Designing a minibinder against a C-type lectin domain

The target is a C-type lectin domain-containing protein from Percomorphaceae.

Target sequence: QCSRCLPGWKEHASRCFFLSSVDKTWENARINCLDHKGDLAVVHNAEDQAFLTNMTFQFKKANPAWIGLQDLVKEGNFFWVNGDKLKLDVRFWRPGEPNNSVATWDTDQAGQDCVSMVPPDVVGPEGWMNNWDDISCTGKRHYICE

Starting binder sequence: GKMEIVEKLKKAKKMLKKVMEEEGDEEYFIEAFNRMFDWMIDSVENGKADNQDLIVMIYFLQFVVENLDGQEELKALLKEIIEDIRNL

This is the structural model for those sequences.
């Protein structure tokens, strides 16, 4: 179909990706991506993860960014926005994540977490690849559409 | 081989550090990049880099190339290293 990405979108693996310049909640970020006939980014493999880490990492600053992973239906059961369940062998969590963070206003005691990439502090390869953080979906962060 | 890659990585580390210092980059970022190079050097030298490690190295070096203004000698060296790593 289209052989090149729109201005401002970066090509990788025959897909197009966009990093926002603004912060939104996970749901509002997803709505924005859907309005552009895409969705929040899905990570299929280590190459996707490395590419997206590069995309979110700035030479002098880093901005956490939402990706299309969440456990909104059942805590601990993470699904991508395309409907795929998170695979056992394609996981790039920060050390100690995911955790079961429950916001003080969450009355059902089940964490409703969405996943963002927290760009590395470049201490080593762990942070460059293993940078997913699960946090309240109502937080505002940059986001990646594909 | 591996010794040639290690020597190129050491050279690139020095060159990049100097570029970052001349550009007035924050010491924190300069040190972070130095640590990445030290990790790459050690991993190649001891022969313990797995496929994920090699992917990290390649994408990190590509990131550096994409973010340099000018610096054609350093870019060329980095591209050589990337190609050498791909052939491991």
């Amino acid at each position: 179909q289209c052989s090149r990405c729109l201005p401002g979108w970066k090509e990788h693996a025959s897909r197009c990706f966009f990093l926002s310049s603004v912060d939104k909640t996970w749901e509002n970020a997803r709505i924005n991506c859907l309005d552009h006939k895409g969705d929040l980014a899905v990570v299929h493999n280590a190459e996707d993860q490395a590419f997206l880490t590069n995309m979110t990492f700035q030479f002098k600053k880093a901005n956490p960014a939402w990706i299309g992973l969440q456990d909104l239906v059942k805590e601990g059961n993470f699904f991508w926005v395309n409907g795929d369940k998170l695979k056992l062998d394609v996981r790039f969590w920060r050390p100690g994540e995911p955790n079961n963070s429950v916001a003080t206003w969450d009355t059902d005691q089940a964490g409703q977490d969405c996943v963002s990439m927290v760009p590395p502090d470049v201490v080593g390869p762990e942070g460059w690849m293993n940078n997913w953080d699960d946090i309240s979906c109502t937080g505002k962060r940059h986001y990646i559409c594909e | 081989g591996k010794m040639e890659i290690v020597e190129k990585l050491k050279k690139a580390k020095k060159m990049l550090k100097k570029v970052m210092e001349e550009e007035g980059d924050e010491e924190y970022f300069i040190e972070a990049f130095n640590r990445m190079f030290d990790w790459m050097i050690d991993s190649v030298e001891n022969g313990k880099a797995d496929n994920q490690d090699l992917i990290v190295m390649i994408y990190f070096l590509q990131f550096v190339v994409e973010n340099l203004d000018g610096q054609e000698e350093l870019k060329a060296l980095l591209k050589e290293i990337i190609e050498d790593i791909r052939n491991l």

All structures and binding outcomes here come from computation, and none has been checked by experiment.

Round 1 makes the substitutions F29M and F63S. Binder F29, on helix 2, rests against target F59 and K60, while F63, on helix 3, touches target N54, F57, Q58, F59 and W128. The variant comes out behind in the prediction, with no reliable bound arrangement. Serine is probably too small and polar to replace so well surrounded a ring, though F29M may also contribute. The starting design remains the incumbent, the best so far.

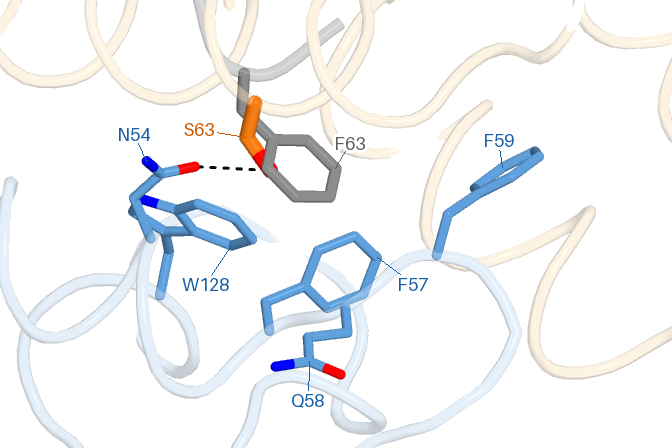
F63S near target N54, F57, Q58, F59 and W128, with the old side chain gray, the new one orange and target residues blue. Only one of the repeated predictions is pictured each time, with dashes for its possible hydrogen bonds; the text goes by what most predictions agree on, which may be fewer bonds.

Round 2 tries F33Y and R35F on helix 2, where F33 contacts target F59 and R35 just grazes target V122 and V123. Predicted binding is reduced, and the binder's placement becomes uncertain. An added hydroxyl or the swap of a charge for a ring could be responsible, but no contacts are available to decide.

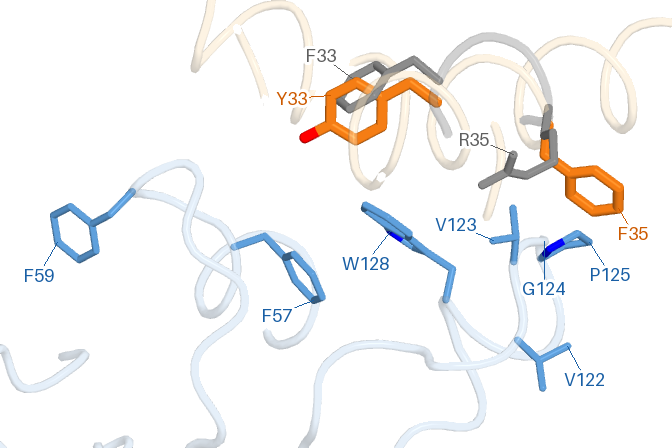
R35F and F33Y with target F57, F59, V122 to P125 and W128.

Round 3 pairs F33M with V56I. Binder F33 lies against target F59, and V56, on helix 3, against target P125, W128 and M129. Predicted binding is essentially unchanged, so the incumbent stays. M33 finds no lasting partner, and I56 keeps target W128 and M129 but not P125. Binder F63 and N67 lose target F59, while binder R35 gains target V123 and binder Y59 gains target H12. The gains and losses may simply cancel.

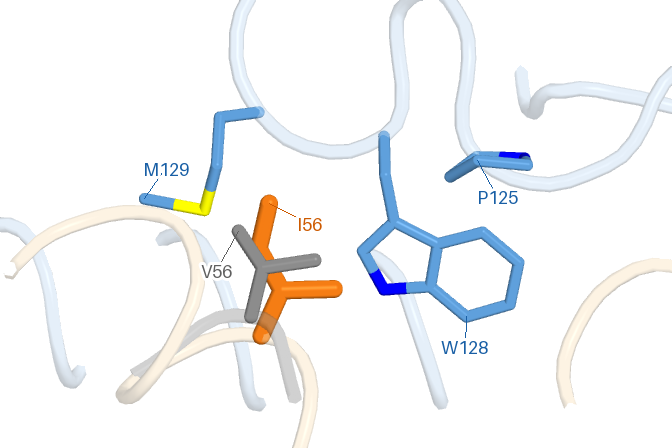
V56I beside target P125, W128 and M129.

Round 4 combines F29Y and Y59Q. Binder F29 meets target F59 and K60. Binder Y59, on helix 3, lies over target A50 and F51 and has a backbone hydrogen bond to target N54. The pair is predicted to diminish binding, and no dependable complex emerges. Polar glutamine may cover that nonpolar helical surface poorly.

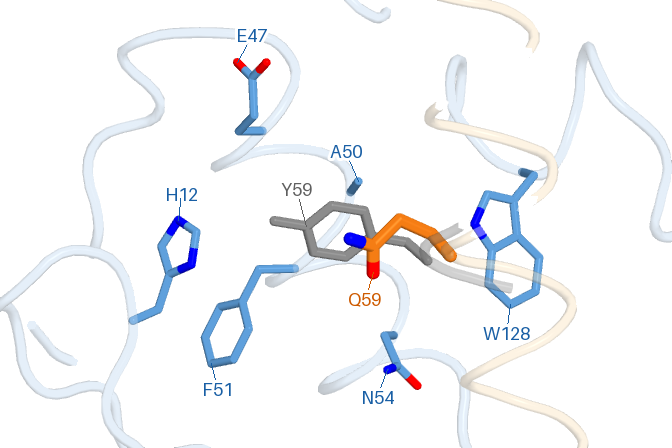
Y59Q with target H12, E47, A50, F51, N54 and W128.

Round 5 changes the same positions with F29M and Y59W, replacing the rings that touch target F59 and K60 and target A50, F51 and N54, respectively. This design falls behind the incumbent in the prediction and has no settled placement. Tryptophan may be too bulky against the target helix, or flexible methionine may be a poor substitute for a flat ring.

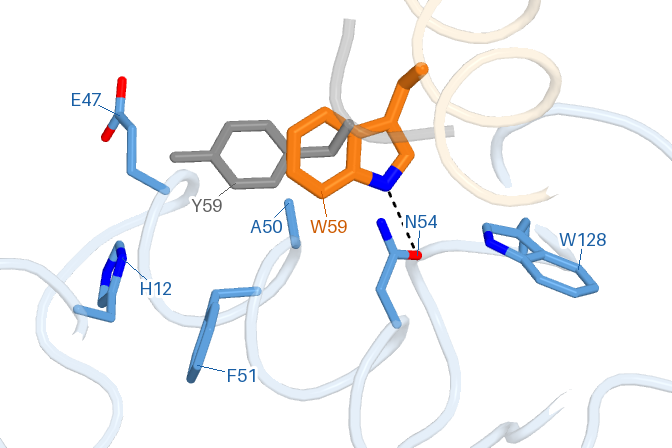
Y59W with target H12, E47, A50, F51, N54 and W128.

In round 6 the substitutions are F29N and M36I, both on helix 2. Binder F29 contacts target F59 and K60, and M36 reaches target G124. Predicted binding drops, and the docking is unreliable. Asparagine gives up nonpolar surface, and isoleucine is shorter than methionine and branches near the backbone, so either could spoil the fit.

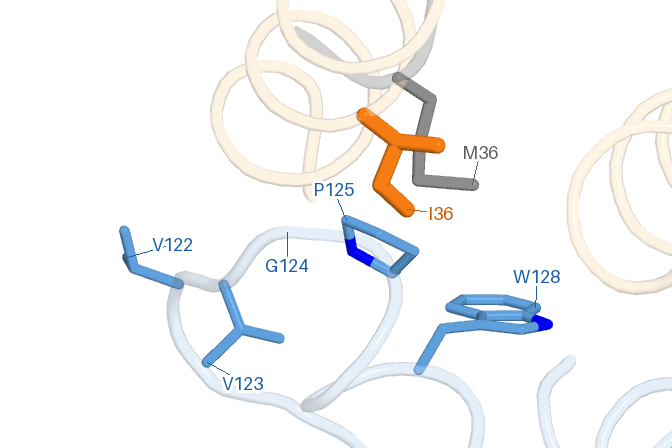
M36I beside target V122 to P125 and W128.

Round 7 brings F29L, at the contact with target F59 and K60, and Y59M, at the contact with target A50, F51 and N54. Together they are predicted to diminish binding, leaving the complex poorly defined. Both new residues are hydrophobic, which suggests that shape matters as well as greasiness at one or both sites.

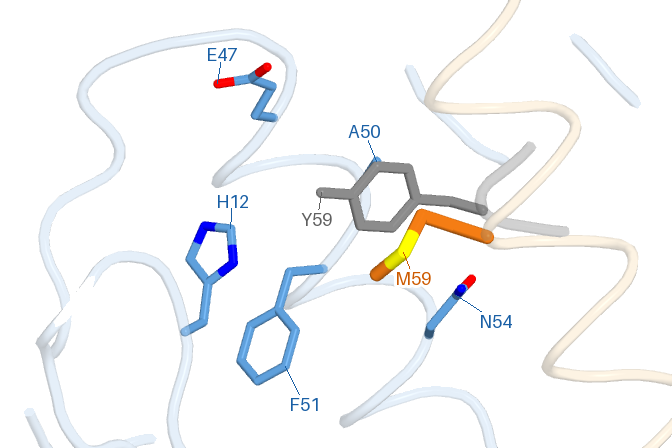
Y59M with target H12, E47, A50, F51 and N54.

Round 8 introduces M20A and I55A. Binder M20, on helix 1, touches target F59, and I55, on helix 3, leans on target E47. The incumbent stays ahead in the prediction, and the variant finds no convincing position. Two alanines remove a good deal of side chain, which could cost target contact or loosen the binder's own helices.

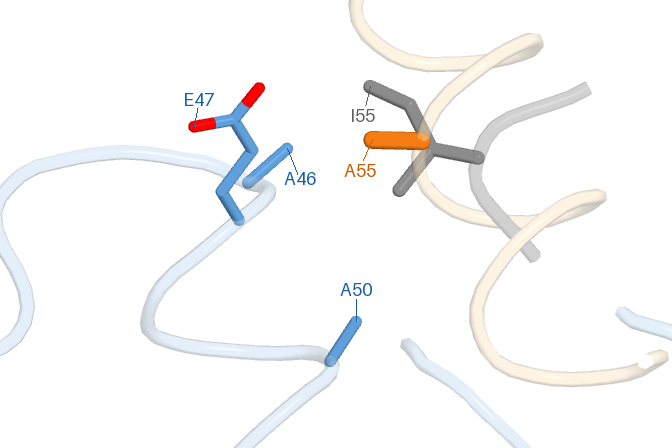
I55A near target A46, E47 and A50.

Round 9 tests F33M and I55R, whose original side chains contact target F59 and E47, respectively. Predicted binding is reduced, with no trustworthy model of the complex. Since F33M was tolerated alongside V56I, arginine is the stronger suspect. A nearby glutamate does not guarantee a salt bridge, and this spot may suit nonpolar contact better.

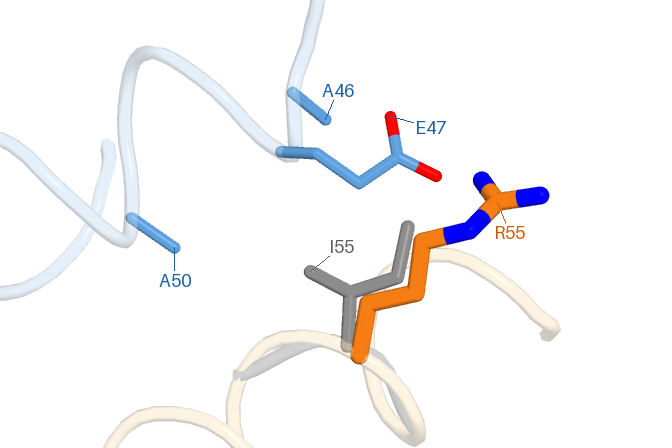
I55R near target A46, E47 and A50, with the variant laid onto the earlier design's pose.

Round 10 makes M20E and F29Y. Both original residues touch target F59, and binder F29 also touches target K60. Predicted binding stays about level, and neither substitution is carried forward. E20 has no persistent target contact. Y29 keeps both partners and adds a hydrogen bond to the backbone of target K60. Position 29 thus appears to accept another aromatic ring, which points toward Y59Q as the problem in round 4.

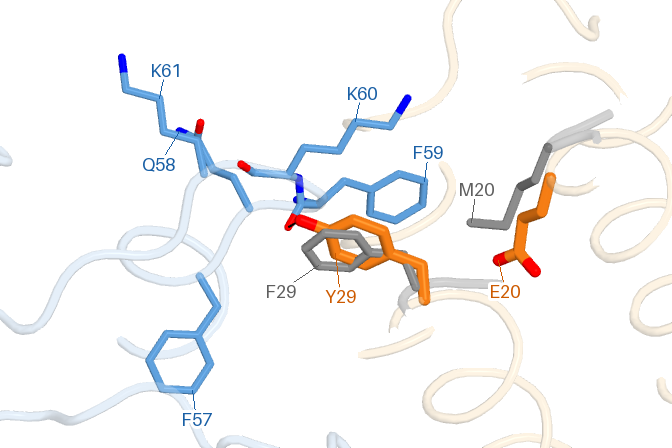
F29Y and M20E with target F57 to K61.

Round 11 joins D25E with Y59W. Binder D25, in a loop, forms a salt bridge with target K60, and binder Y59 contacts target A50, F51 and N54. The result trails in the prediction, without a clear binding arrangement. Tryptophan at 59 has now appeared in two weaker designs, although glutamate's extra length could also upset the salt bridge.

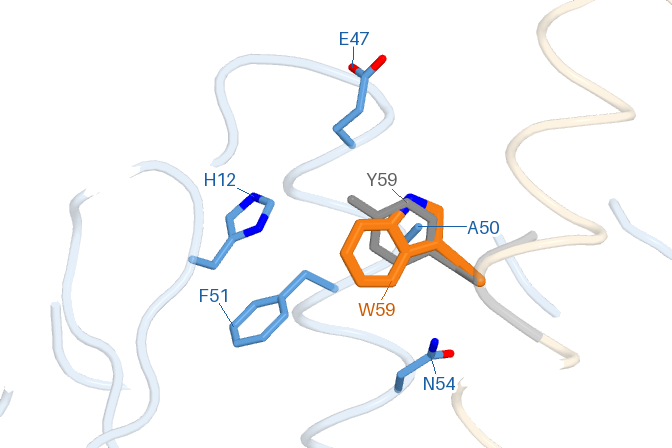
Y59W with target H12, E47, A50, F51 and N54.

Round 12 uses R35M and Y59L. Binder R35 only brushes target V122 and V123, whereas binder Y59 sits on target A50 and F51 and bonds to N54. Predicted binding is reduced, and the model cannot place the binder with confidence. Leucine may fit the target helix poorly, but both designs lacking R35 have also lost ground, so the cause remains open.

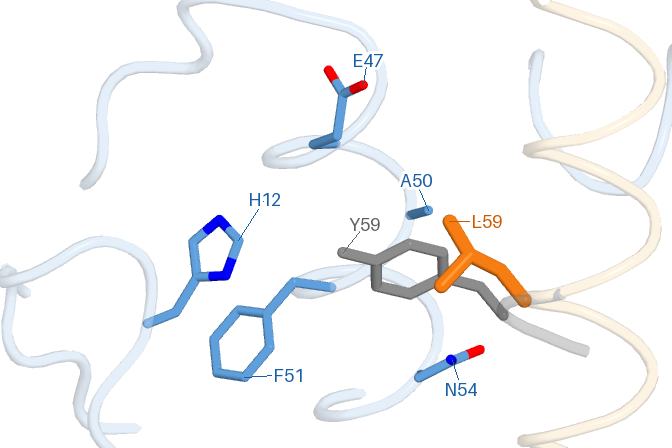
Y59L with target H12, E47, A50, F51 and N54.

Round 13 makes Q52I and N67E on helix 3, where Q52 touches target M129 and N67 touches target F59. Predicted binding is improved, and this design becomes the incumbent. I52 keeps the contact with target M129, E67 only skims target K10 and F59, and binder Y59 picks up target H12 and E47. A nonpolar partner plausibly suits the methionine better than an amide does, while glutamate may benefit from the nearby lysine. Neither substitution is tested alone.

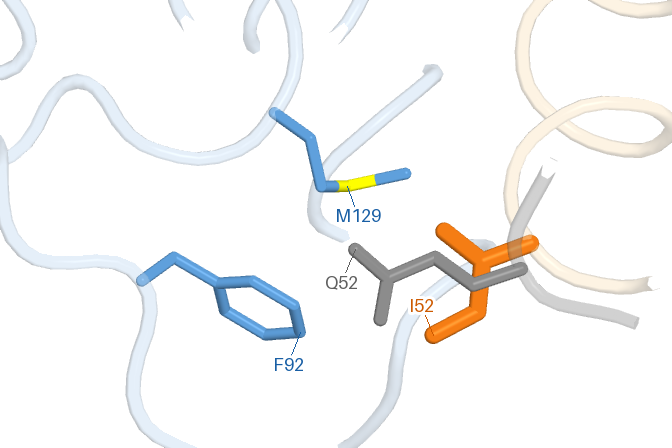
Q52I near target F92 and M129.

Round 14 adds M20W and A32L. In this incumbent, binder M20 has no consistent target contact, and A32, on helix 2, hardly reaches target V123. The variant comes out far ahead in the prediction, and both substitutions are kept. L32 now contacts target F57 and W128, binder W39 gains target V123, and binder I52 gains target P125. Leucine probably fills space beside two aromatic rings that alanine left empty. W20 still makes no steady contact, though an indirect contribution cannot be excluded.

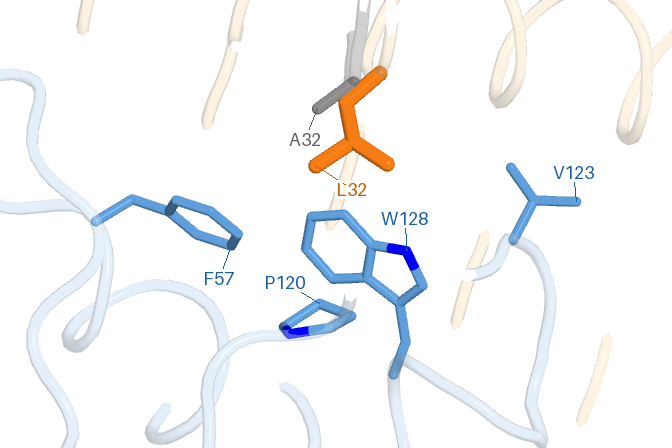
A32L among target F57, P120, V123 and W128.

Round 15 tries L32F and M36L. Binder L32 rests on target F57 and W128, and M36 now rests on target V123 and W128. Predicted binding is sharply reduced, so the incumbent holds. Both new residues keep the same partners. Binder F33 gains target F57, but binder F29 loses target K61 and I52 loses target P125. These modest shifts do not explain so large a drop.

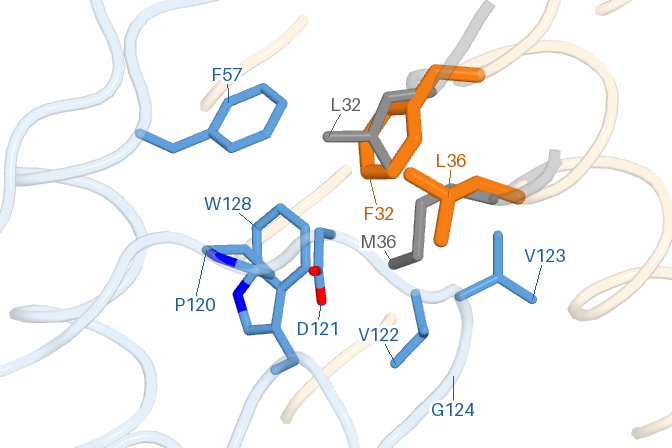
L32F and M36L with target F57, P120 to G124 and W128.

Round 16 couples L32F with Y59T. Binder L32 touches target F57 and W128, and binder Y59 spans target H12, E47, A50 and F51, with its backbone bond to N54. The pair is predicted to boost binding and is carried forward. F32 keeps both aromatic partners and extends to target D121, V122 and V123. T59 retains only target A50 and the bond to N54. Binder D25, F29 and F33 gain contact with target K60, A62 and F57, respectively, while binder F60 loses target W128.

Perhaps compact threonine lets the binder settle so that F32 reaches the loop, which the longer replacements at 59, tried in an earlier background, did not test. The comparison also casts suspicion on M36L in round 15, although L32F may instead depend on Y59T.

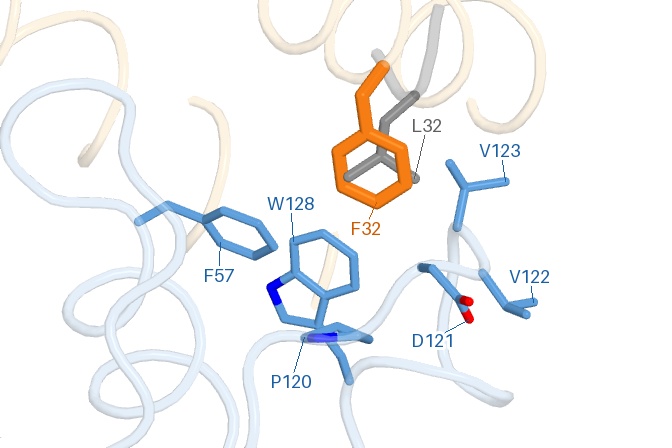
L32F among target F57, P120 to V123 and W128.

Round 17 makes I52V and F60W on helix 3. Binder I52 contacts target P125 and M129, and binder F60 only lightly touches target N54 and W128. The variant comes out behind in the prediction and is dropped. V52 holds target M129 but loses P125, and W60 lies against target W128. The shorter valine may leave a gap, or the larger ring may crowd its neighbors.

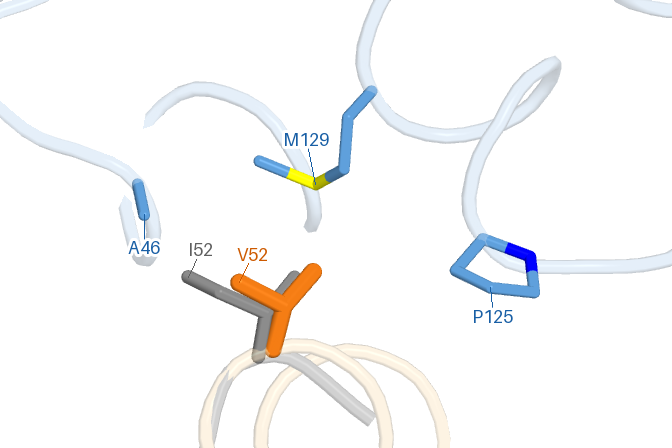
I52V near target A46, P125 and M129.

The best design overall is the one from round 16, carrying M20W, A32F, Q52I, Y59T and N67E. It is far ahead of the start in the prediction, with a confidently modelled interface.

Final binder sequence: GKMEIVEKLKKAKKMLKKVWEEEGDEEYFIEFFNRMFDWMIDSVENGKADNIDLIVMITFLQFVVEELDGQEELKALLKEIIEDIRNL

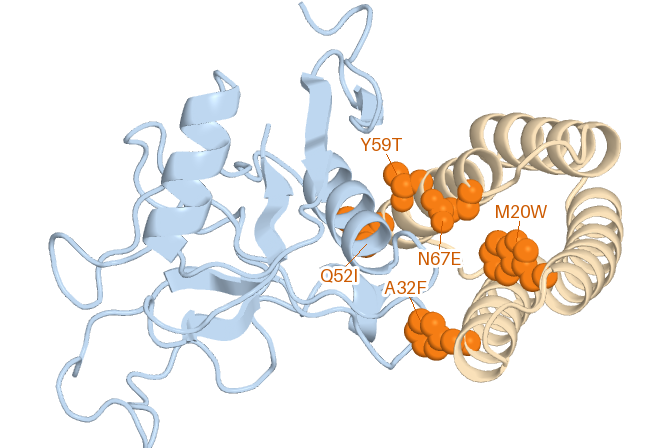
The whole final complex, with the target pale blue, the binder pale orange and side chains that differ from the start as orange spheres.

The predictions favor a binder that covers the nonpolar surface formed by target F57, V123, P125, W128 and M129. That means a large hydrophobic residue at binder position 32, with methionine at 36 and tryptophan at 39 along the target loop. Isoleucine at 52 and valine at 56 cover target P125 and M129, and isoleucine at 55 meets target A46 and E47.

Around target F57 to A62, the predictions favor aromatic rings at binder positions 29, 33 and 63, though 33 tolerates methionine in one pairing. Binder D25 supplies a salt bridge to target K60, which W20 also touches in the final model, and binder E67 hydrogen bonds to the backbone of target F59. At binder position 59, a small threonine that preserves the bond to target N54 suffices alongside F32.

The changes to avoid are nonaromatic residues at binder 29, serine at 63, leucine or isoleucine at 36, alanine or arginine at 55, and glutamine, methionine, leucine or tryptophan at 59. Each appears only in designs with weaker predicted binding, but always with a second substitution, so these are cautions rather than established individual effects.